Target, a septum formation-related domain-containing protein: MMKLRTRRALALAGAAAALSIALTGCSALNGILGGGSGDADRDEDTGQVTESSNIDIFALKVGDCKMESPEGLLSDADVVPCEQPHDEEVYYELKMDDGEFSSDDVDAASQECIGDAFTNFIGIDYNSSSLEVYPITPTQDTWDELNDRVIQCVVTNPAGQTTGSLAGSGL

Starting design, an 82-residue minibinder: MTKEEFKEKFRKEFFKKYPEFVKEMIKEYKKKGKKAFRKGKAYFMFRYYVFRFFRGKEFDIPHEERIEIAFELFEERVKEEI

Computed backbone of the complex, before any changes:
């Protein structure tokens, strides 16, 4: 009955539920065309999103371009084709080892987002870049209930929306 | 937004908006020290939260300068949280 806790954490220590007083949010999803939860329409050859939609957070893939998510716990994402203006891009993911959930282990693993993965994707190291990043991580609930072990690294440009991928941008 | 307006808004509002995040950042800073803190996840999360907090505002100072000012103000807060 209560096994449907499908929320992953965006960059917060587990008390983000208080910040999701985003009463403003979910009931007004009128701006995005999509079927709600599930996966996006994707090109068969490339896997790239072909139409904007709201998808299940677990359907998010490396290479996806998306609109900015609310802070805190995530159940879904607003993905768009990368050739359309977007706020964020998923550029890397890693799978943590099995074991007991540890927020310290998640924090340590998330550091990969600013290491070689960032440099290989953007073309310059994080400390020289004008871009910002954050991880999407397992929570205790998704770890235990869904065997979630995945951390996804997301990049954004403080200067504004992007069209196209940030790969090789040197920004 | 002027530099002084940025500082005032950061001091008054950022720490209030993200109390649990700030608590964890202070804990990490005290545990690891400045140098290790600035190389790890805590610092890039700090940068992201500062960016998110001020998103949509226009500024007289560039993003990187804003981050460094915010970090200095965060360090003042660390000293206050003996």
């Amino acid at each position: 009955m209560m096994k449907l806790r499908t929320r992953r954490a965006l960059a917060l220590a587990g008390a983000a539920a208080a910040l999701s007083i985003a009463l403003t949010g979910c009931s007004a999803l009128n701006g995005i065309l999509g079927g709600g939860s599930g996966d996006a329409d994707r090109d068969e050859d490339t896997g790239q999103v072909t139409e904007s939609s709201n998808i299940d957070i677990f359907a998010l893939k490396v290479g996806d371009c998306k609109m900015e998510s609310p802070e805190g716990l995530l159940s879904d994402a607003d993905v768009v084709p990368c050739e359309q203006p977007h706020d964020e891009e998923v550029y890397y993911e890693l799978k943590m080892d099995d074991g007991e959930f540890s927020s310290d282990d998640v924090d340590a693993a998330s550091q990969e987002c600013i290491g070689d993965a960032f440099t290989n994707f953007i073309g310059i190291d994080y400390n020289s870049s004008s871009l910002e990043v954050y991880p999407i991580t397992p929570t205790q609930d998704t770890w235990d209930e869904l065997n979630d072990r995945v951390i996804q690294c997301v990049v954004t440009n403080p200067a504004g929306q992007t069209t196209g991928s940030l790969a090789g941008s040197g920004l | 937004m002027t530099k002084e307006e940025f500082k005032e808004k950061f001091r008054k509002e950022f720490f209030k908006k993200y109390p649990e995040f700030v608590k964890e950042m202070i804990k990490e800073y005290k545990k690891k020290g400045k140098k290790a803190f600035r190389k790890g996840k805590a610092y890039f999360m700090f940068r992201y939260y500062v960016f998110r907090f001020f998103r949509g505002k226009e500024f007289d100072i560039p993003h990187e300068e804003r981050i460094e000012i915010a970090f200095e103000l965060f360090e003042e807060r660390v000293k206050e949280e003996i």

The site on the target is largely acidic, with Glu68, Glu71, Asp87, Glu88, Asp107 and Glu132 around a less polar patch that includes Val133, Tyr134 and Pro135. The binder lays a helix across it, with further contacts from nearby loops and another helix. All structures and binding outcomes here are computed predictions, not measurements.

## Round 1: Tyr18Ala

Tyr18Ala is predicted to underperform the starting design by a wide margin. The binder's loop residue Tyr18 hydrogen-bonds to target Glu71 and rests against it. Alanine has neither the ring nor the hydroxyl, and the variant finds no reliable binding position, so this contact may help orient the binder.

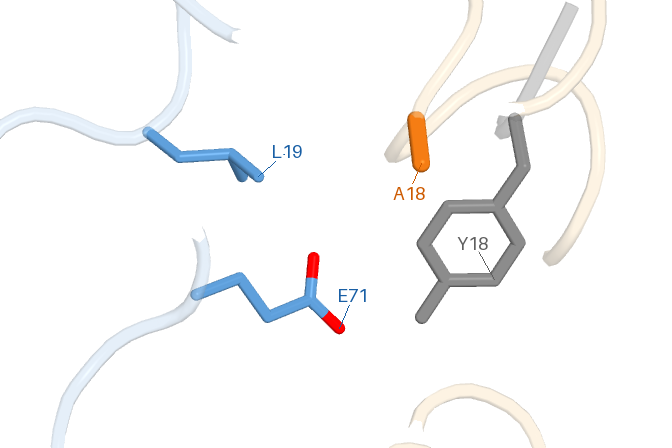
Tyr18Ala, with the old side chain in gray, the new one in orange, and target Leu19 and Glu71 in blue. In every panel, a dashed line is a polar contact in that particular model; a bond that most other predictions lack is treated as absent in the text.

## Round 2: Tyr48Gly

If Tyr48Gly goes ahead, the starting design is expected to remain much the better binder. Tyr48, on the binder's interface helix, lies against target Tyr134 and Thr156. Glycine removes that surface and may also loosen the helix. No convincing complex emerges.

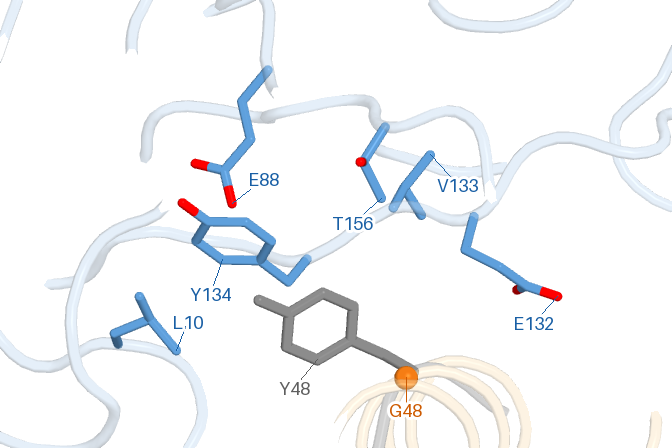
Tyr48Gly laid onto the earlier pose, near target Glu88, Tyr134 and Thr156.

## Round 3: Lys41Ala/Phe44Leu

The Lys41Ala/Phe44Leu binder is modelled to bind more strongly than the start. On the interface helix, Lys41 gives up a salt bridge to target Asp107, while Ala41 hydrogen-bonds to it through the backbone. Phe44 touches target Ile114, Tyr126, Val133 and Pro135, of which Leu44 keeps only Pro135.

The binder shifts, so that its Lys32 pairs with target Asp107 and its Glu20 and Phe21 reach target Glu71, though its Tyr18 loses a hydrogen bond. Smaller side chains may allow a better seating, but neither mutation can be credited alone. Both carry forward.

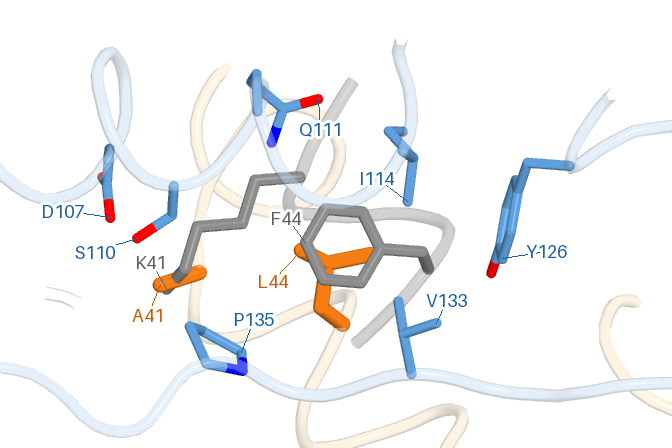
Lys41Ala/Phe44Leu with target Asp107, Ile114, Tyr126, Val133 and Pro135.

## Round 4: Arg47Leu

Compared with the best design so far, Arg47Leu shows a large loss of predicted affinity. From the interface helix, Arg47 forms a salt bridge with target Glu132 and a hydrogen bond with target Tyr126. Leucine can make neither and only grazes both residues, which probably explains the loss.

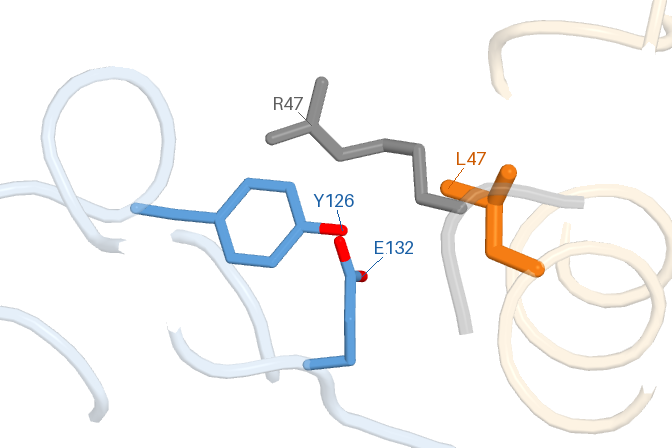
Arg47Leu beside target Tyr126 and Glu132.

## Round 5: Arg52Tyr

Arg52Tyr is predicted to reduce affinity sharply against the best design so far. Arg52, farther along the same helix, pairs with target Glu68 and hydrogen-bonds to the backbone of target Ser69. With neutral tyrosine the binder's placement becomes uncertain, suggesting that this acidic loop needs a positive partner.

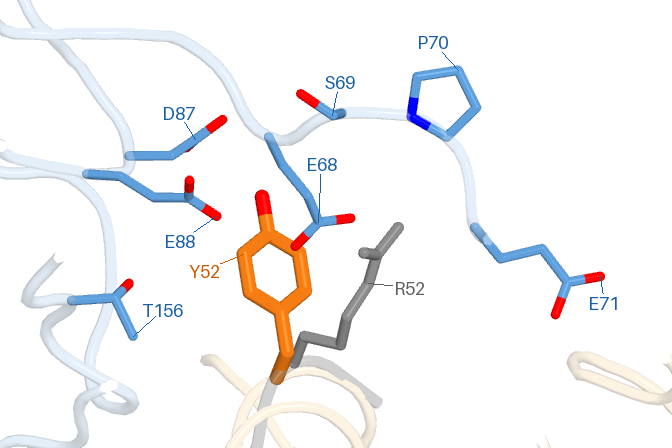
Arg52Tyr laid onto the earlier pose, near target Glu68, Ser69 and Glu71.

## Round 6: Tyr48Met/Arg55Val

Tyr48Met/Arg55Val falls far short of the best design so far in the predictions. Binder Tyr48 now hydrogen-bonds to target Glu88 in addition to its packing. The binder's loop residue Arg55 forms a salt bridge with target Glu68 and hydrogen bonds with target Thr156 and Asn157. The hydrophobic replacements cannot reproduce these bonds and yield no dependable complex, though their separate effects are unknown.

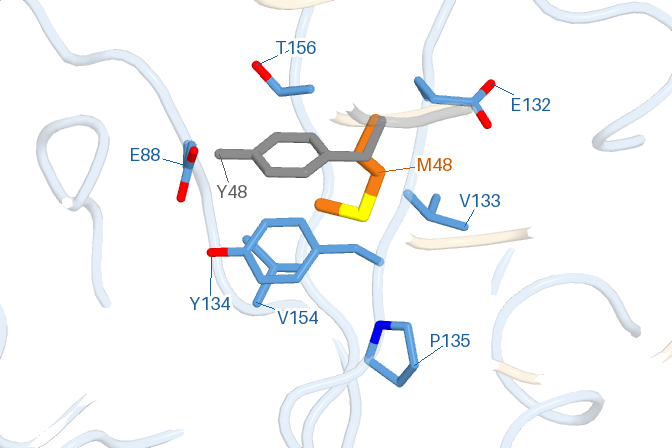
Tyr48Met laid onto the earlier pose, near target Glu88, Tyr134 and Thr156.

## Round 7: Gly40Ser/Leu44Ile

With Gly40Ser/Leu44Ile, the best design so far is expected to stay the better binder. In a binder loop, Ser40 adds a backbone hydrogen bond to target Gln111, which glycine hardly reaches. Ile44 trades target Pro135 for Ile114 and Val133. Elsewhere, binder Glu20 and Phe21 let go of target Glu71, and binder Tyr48 stops packing against target Glu88. Those losses may outweigh the gains.

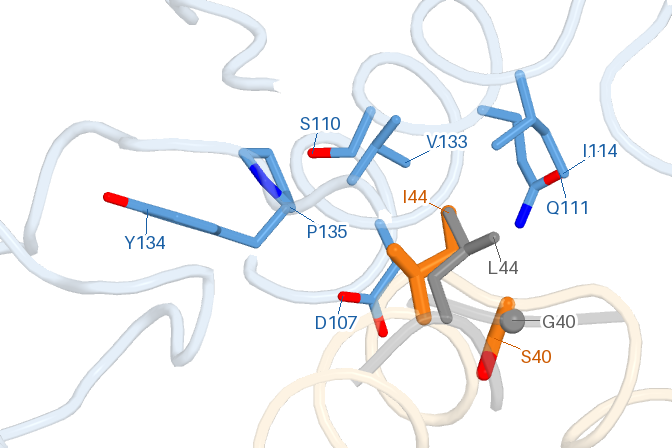
Gly40Ser/Leu44Ile with target Gln111, Ile114, Val133 and Pro135.

## Round 8: Tyr18Arg/Phe21Leu

Tyr18Arg/Phe21Leu is computed to bind much more weakly than the best design so far. Arg18 replaces ring packing on target Glu71 with a salt bridge, but Leu21 loses the backbone hydrogen bond to that residue. The binder shifts, and its Glu20 and Tyr49 also stop packing there. A new charge pair apparently cannot make up for the disrupted fit.

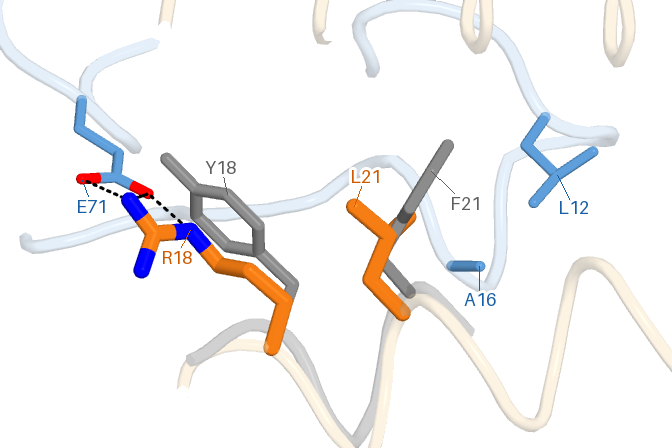
Tyr18Arg/Phe21Leu near target Leu12, Ala16 and Glu71, with the old binder laid onto the new pose.

## Round 9: Lys3Glu/Glu20Leu

Relative to the best design so far, Lys3Glu/Glu20Leu shows a gain in predicted affinity. Position 3, in the binder's first helix, has no lasting target contact either way. In the second helix, Leu20 lies against target Glu71 as glutamate did, and adds a backbone hydrogen bond. Removing a negative charge beside another plausibly helps, although the mutations are not tested separately. Both are kept.

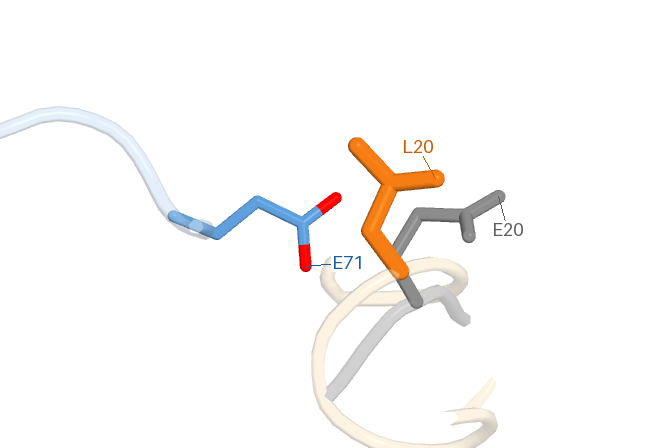
Glu20Leu beside target Glu71.

## Round 10: His63Arg

His63Arg is predicted to enhance affinity greatly over the best design so far. His63, in the binder's fifth helix, touches target Ser130 and hydrogen-bonds to target Glu132. Arginine keeps the Ser130 contact, forms a salt bridge with Glu132, and hydrogen-bonds to the target backbone at Ser130 and Leu131. Its reach, charge and multiple donors seem well suited to an acid flanked by backbone carbonyls. It carries forward.

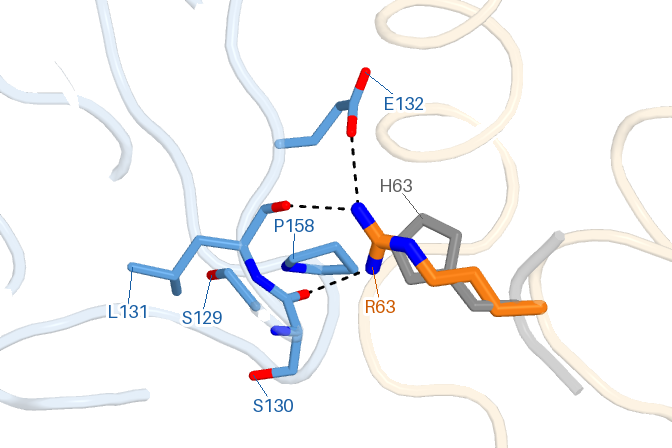
His63Arg with target Ser130, Leu131 and Glu132.

## Round 11: Phe21Trp/Arg55Tyr

Phe21Trp/Arg55Tyr is modelled to underperform the best design so far substantially. Binder Phe21 bonds through its backbone to target Glu71, while binder Arg55 links target Glu68 to the loop around Thr156. The variant has no well-defined placement. Tryptophan's bulk, the lost positive charge, or both could be responsible.

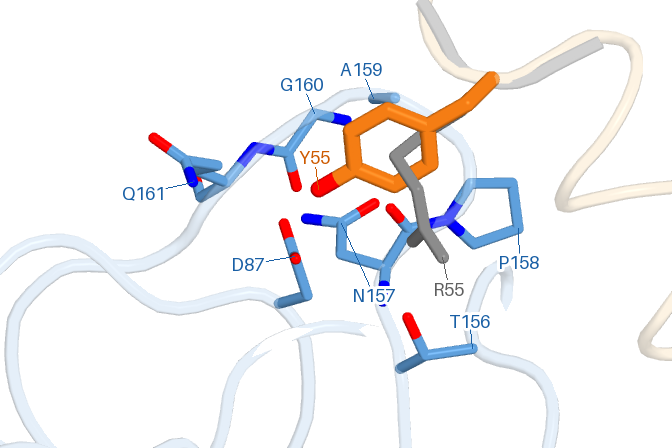
Arg55Tyr laid onto the earlier pose, near target Thr156, Asn157, Pro158 and Gly160.

## Round 12: Leu20Arg/Ala42Arg

If Leu20Arg/Ala42Arg is made, the best design so far is predicted to remain far stronger. Arg20 retains leucine's packing and backbone hydrogen bond with target Glu71. On the interface helix, Ala42 only brushes target Asp107, and Arg42 finds no steady partner. The contacts don't explain this drop.

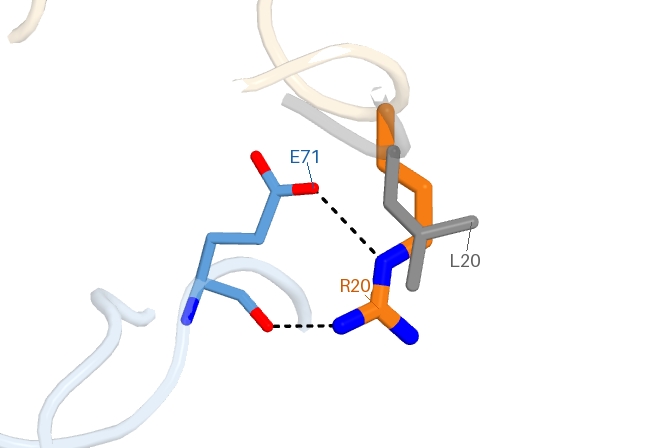
Leu20Arg beside target Glu71.

## Round 13: Tyr48Ala

The Tyr48Ala binder is expected to bind more weakly than the best design so far. Alanine still touches target Tyr134 but loses the contacts with target Glu88 and Thr156. Binder Lys32 and Tyr49 gain hydrogen bonds to the target backbone, which, along with alanine's preference for helices, may cushion the loss.

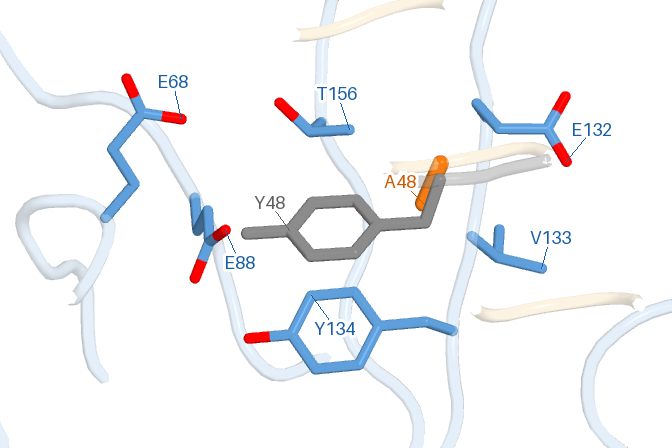
Tyr48Ala with target Glu88, Tyr134 and Thr156.

## Round 14: Lys32Arg/Arg52Tyr

Next to the best design so far, Lys32Arg/Arg52Tyr shows a steep loss of computed affinity. Binder Lys32 and Arg52 form salt bridges with target Asp107 and Glu68 respectively, and the variant cannot be placed reliably. Arg52Tyr alone behaves similarly in round 5, making it the likelier cause, so little can be concluded about Lys32Arg.

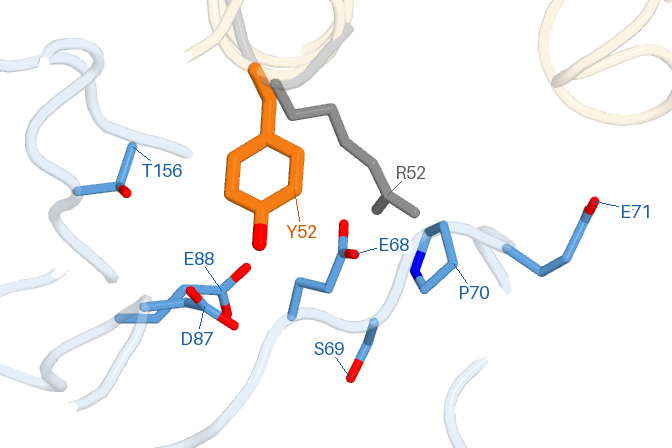
Arg52Tyr with target Glu68, Ser69 and Glu71.

## Round 15: Arg63Leu

Arg63Leu is predicted to reduce affinity markedly from the best design so far. Leucine rests on target Pro158, abandoning the salt bridge to target Glu132 and the neighbouring backbone hydrogen bonds. The binder moves, and its Leu20 and Phe21 lose their bonds to target Glu71. Arg63 thus seems to help position the whole interface.

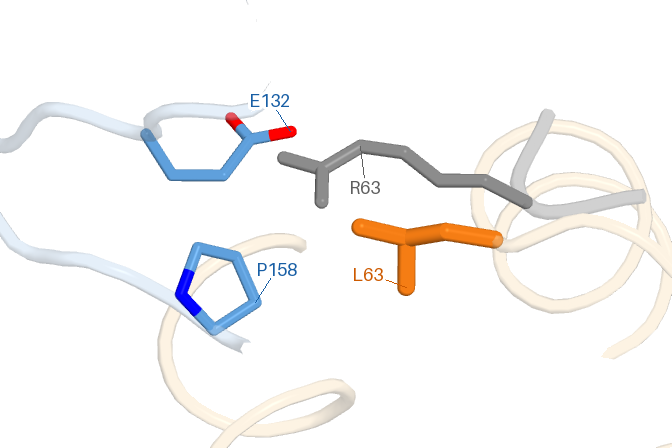
Arg63Leu near target Glu132 and Pro158, with the old binder laid onto the new pose.

## Round 16: Tyr48Leu

Tyr48Leu is predicted to trail far behind the best design so far. Of tyrosine's contacts with target Glu88, Tyr134 and Thr156, leucine keeps only Tyr134. The binder shifts, its Leu44 leaves target Pro135, and its Arg55 loses the hydrogen bonds to target Thr156 and Asn157. Since alanine costs less, leucine's branched shape may disturb the fit more than an empty space does.

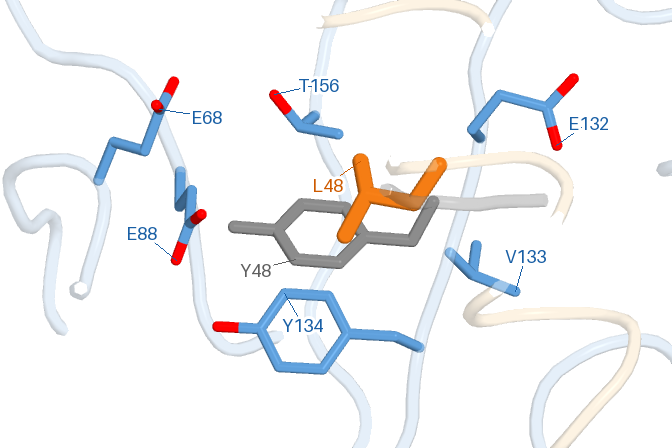
Tyr48Leu with target Glu88, Tyr134 and Thr156.

## The resulting design

The best design overall comes from round 10, carries Lys3Glu/Glu20Leu/Lys41Ala/Phe44Leu/His63Arg, and is predicted to bind far better than the start, with a confidently modelled interface.

Final sequence: MTEEEFKEKFRKEFFKKYPLFVKEMIKEYKKKGKKAFRKGAAYLMFRYYVFRFFRGKEFDIPREERIEIAFELFEERVKEEI

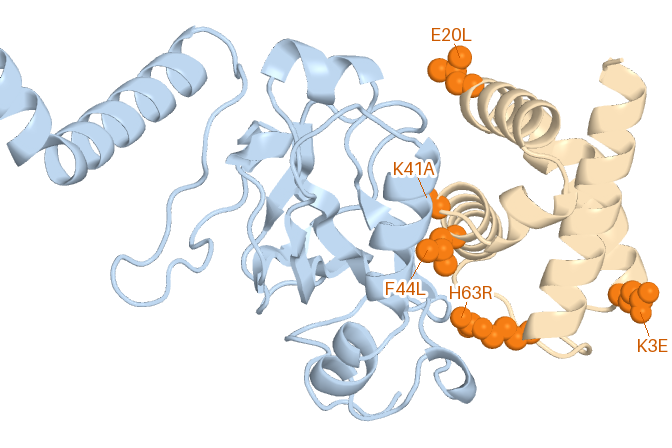
The whole final complex, with the target in pale blue, the binder in pale orange, and side chains that differ from the start as orange spheres.

The predictions favor arginines that pair with a target acid while also hydrogen-bonding nearby: binder Arg47 and Arg63 at target Glu132, and binder Arg52 and Arg55 at target Glu68. The evidence is clearest for position 63, whereas position 55 is only changed alongside other mutations. At binder position 48 they favor tyrosine, which both packs on target Tyr134 and Thr156 and bonds to target Glu88.

Around target Glu71, the preferred binder residues are Tyr18, Leu20 and Phe21. Near target Asp107 and Pro135, the smaller Ala41 and Leu44 are favored as a pair, with binder Lys32 supplying the salt bridge.

The models argue against replacing Tyr48 or swapping the interface arginines for hydrophobic or aromatic residues. They also discourage adding positive charge just because the target is acidic, since the variants with arginine at 18, or at 20 and 42, both lose much of their predicted affinity.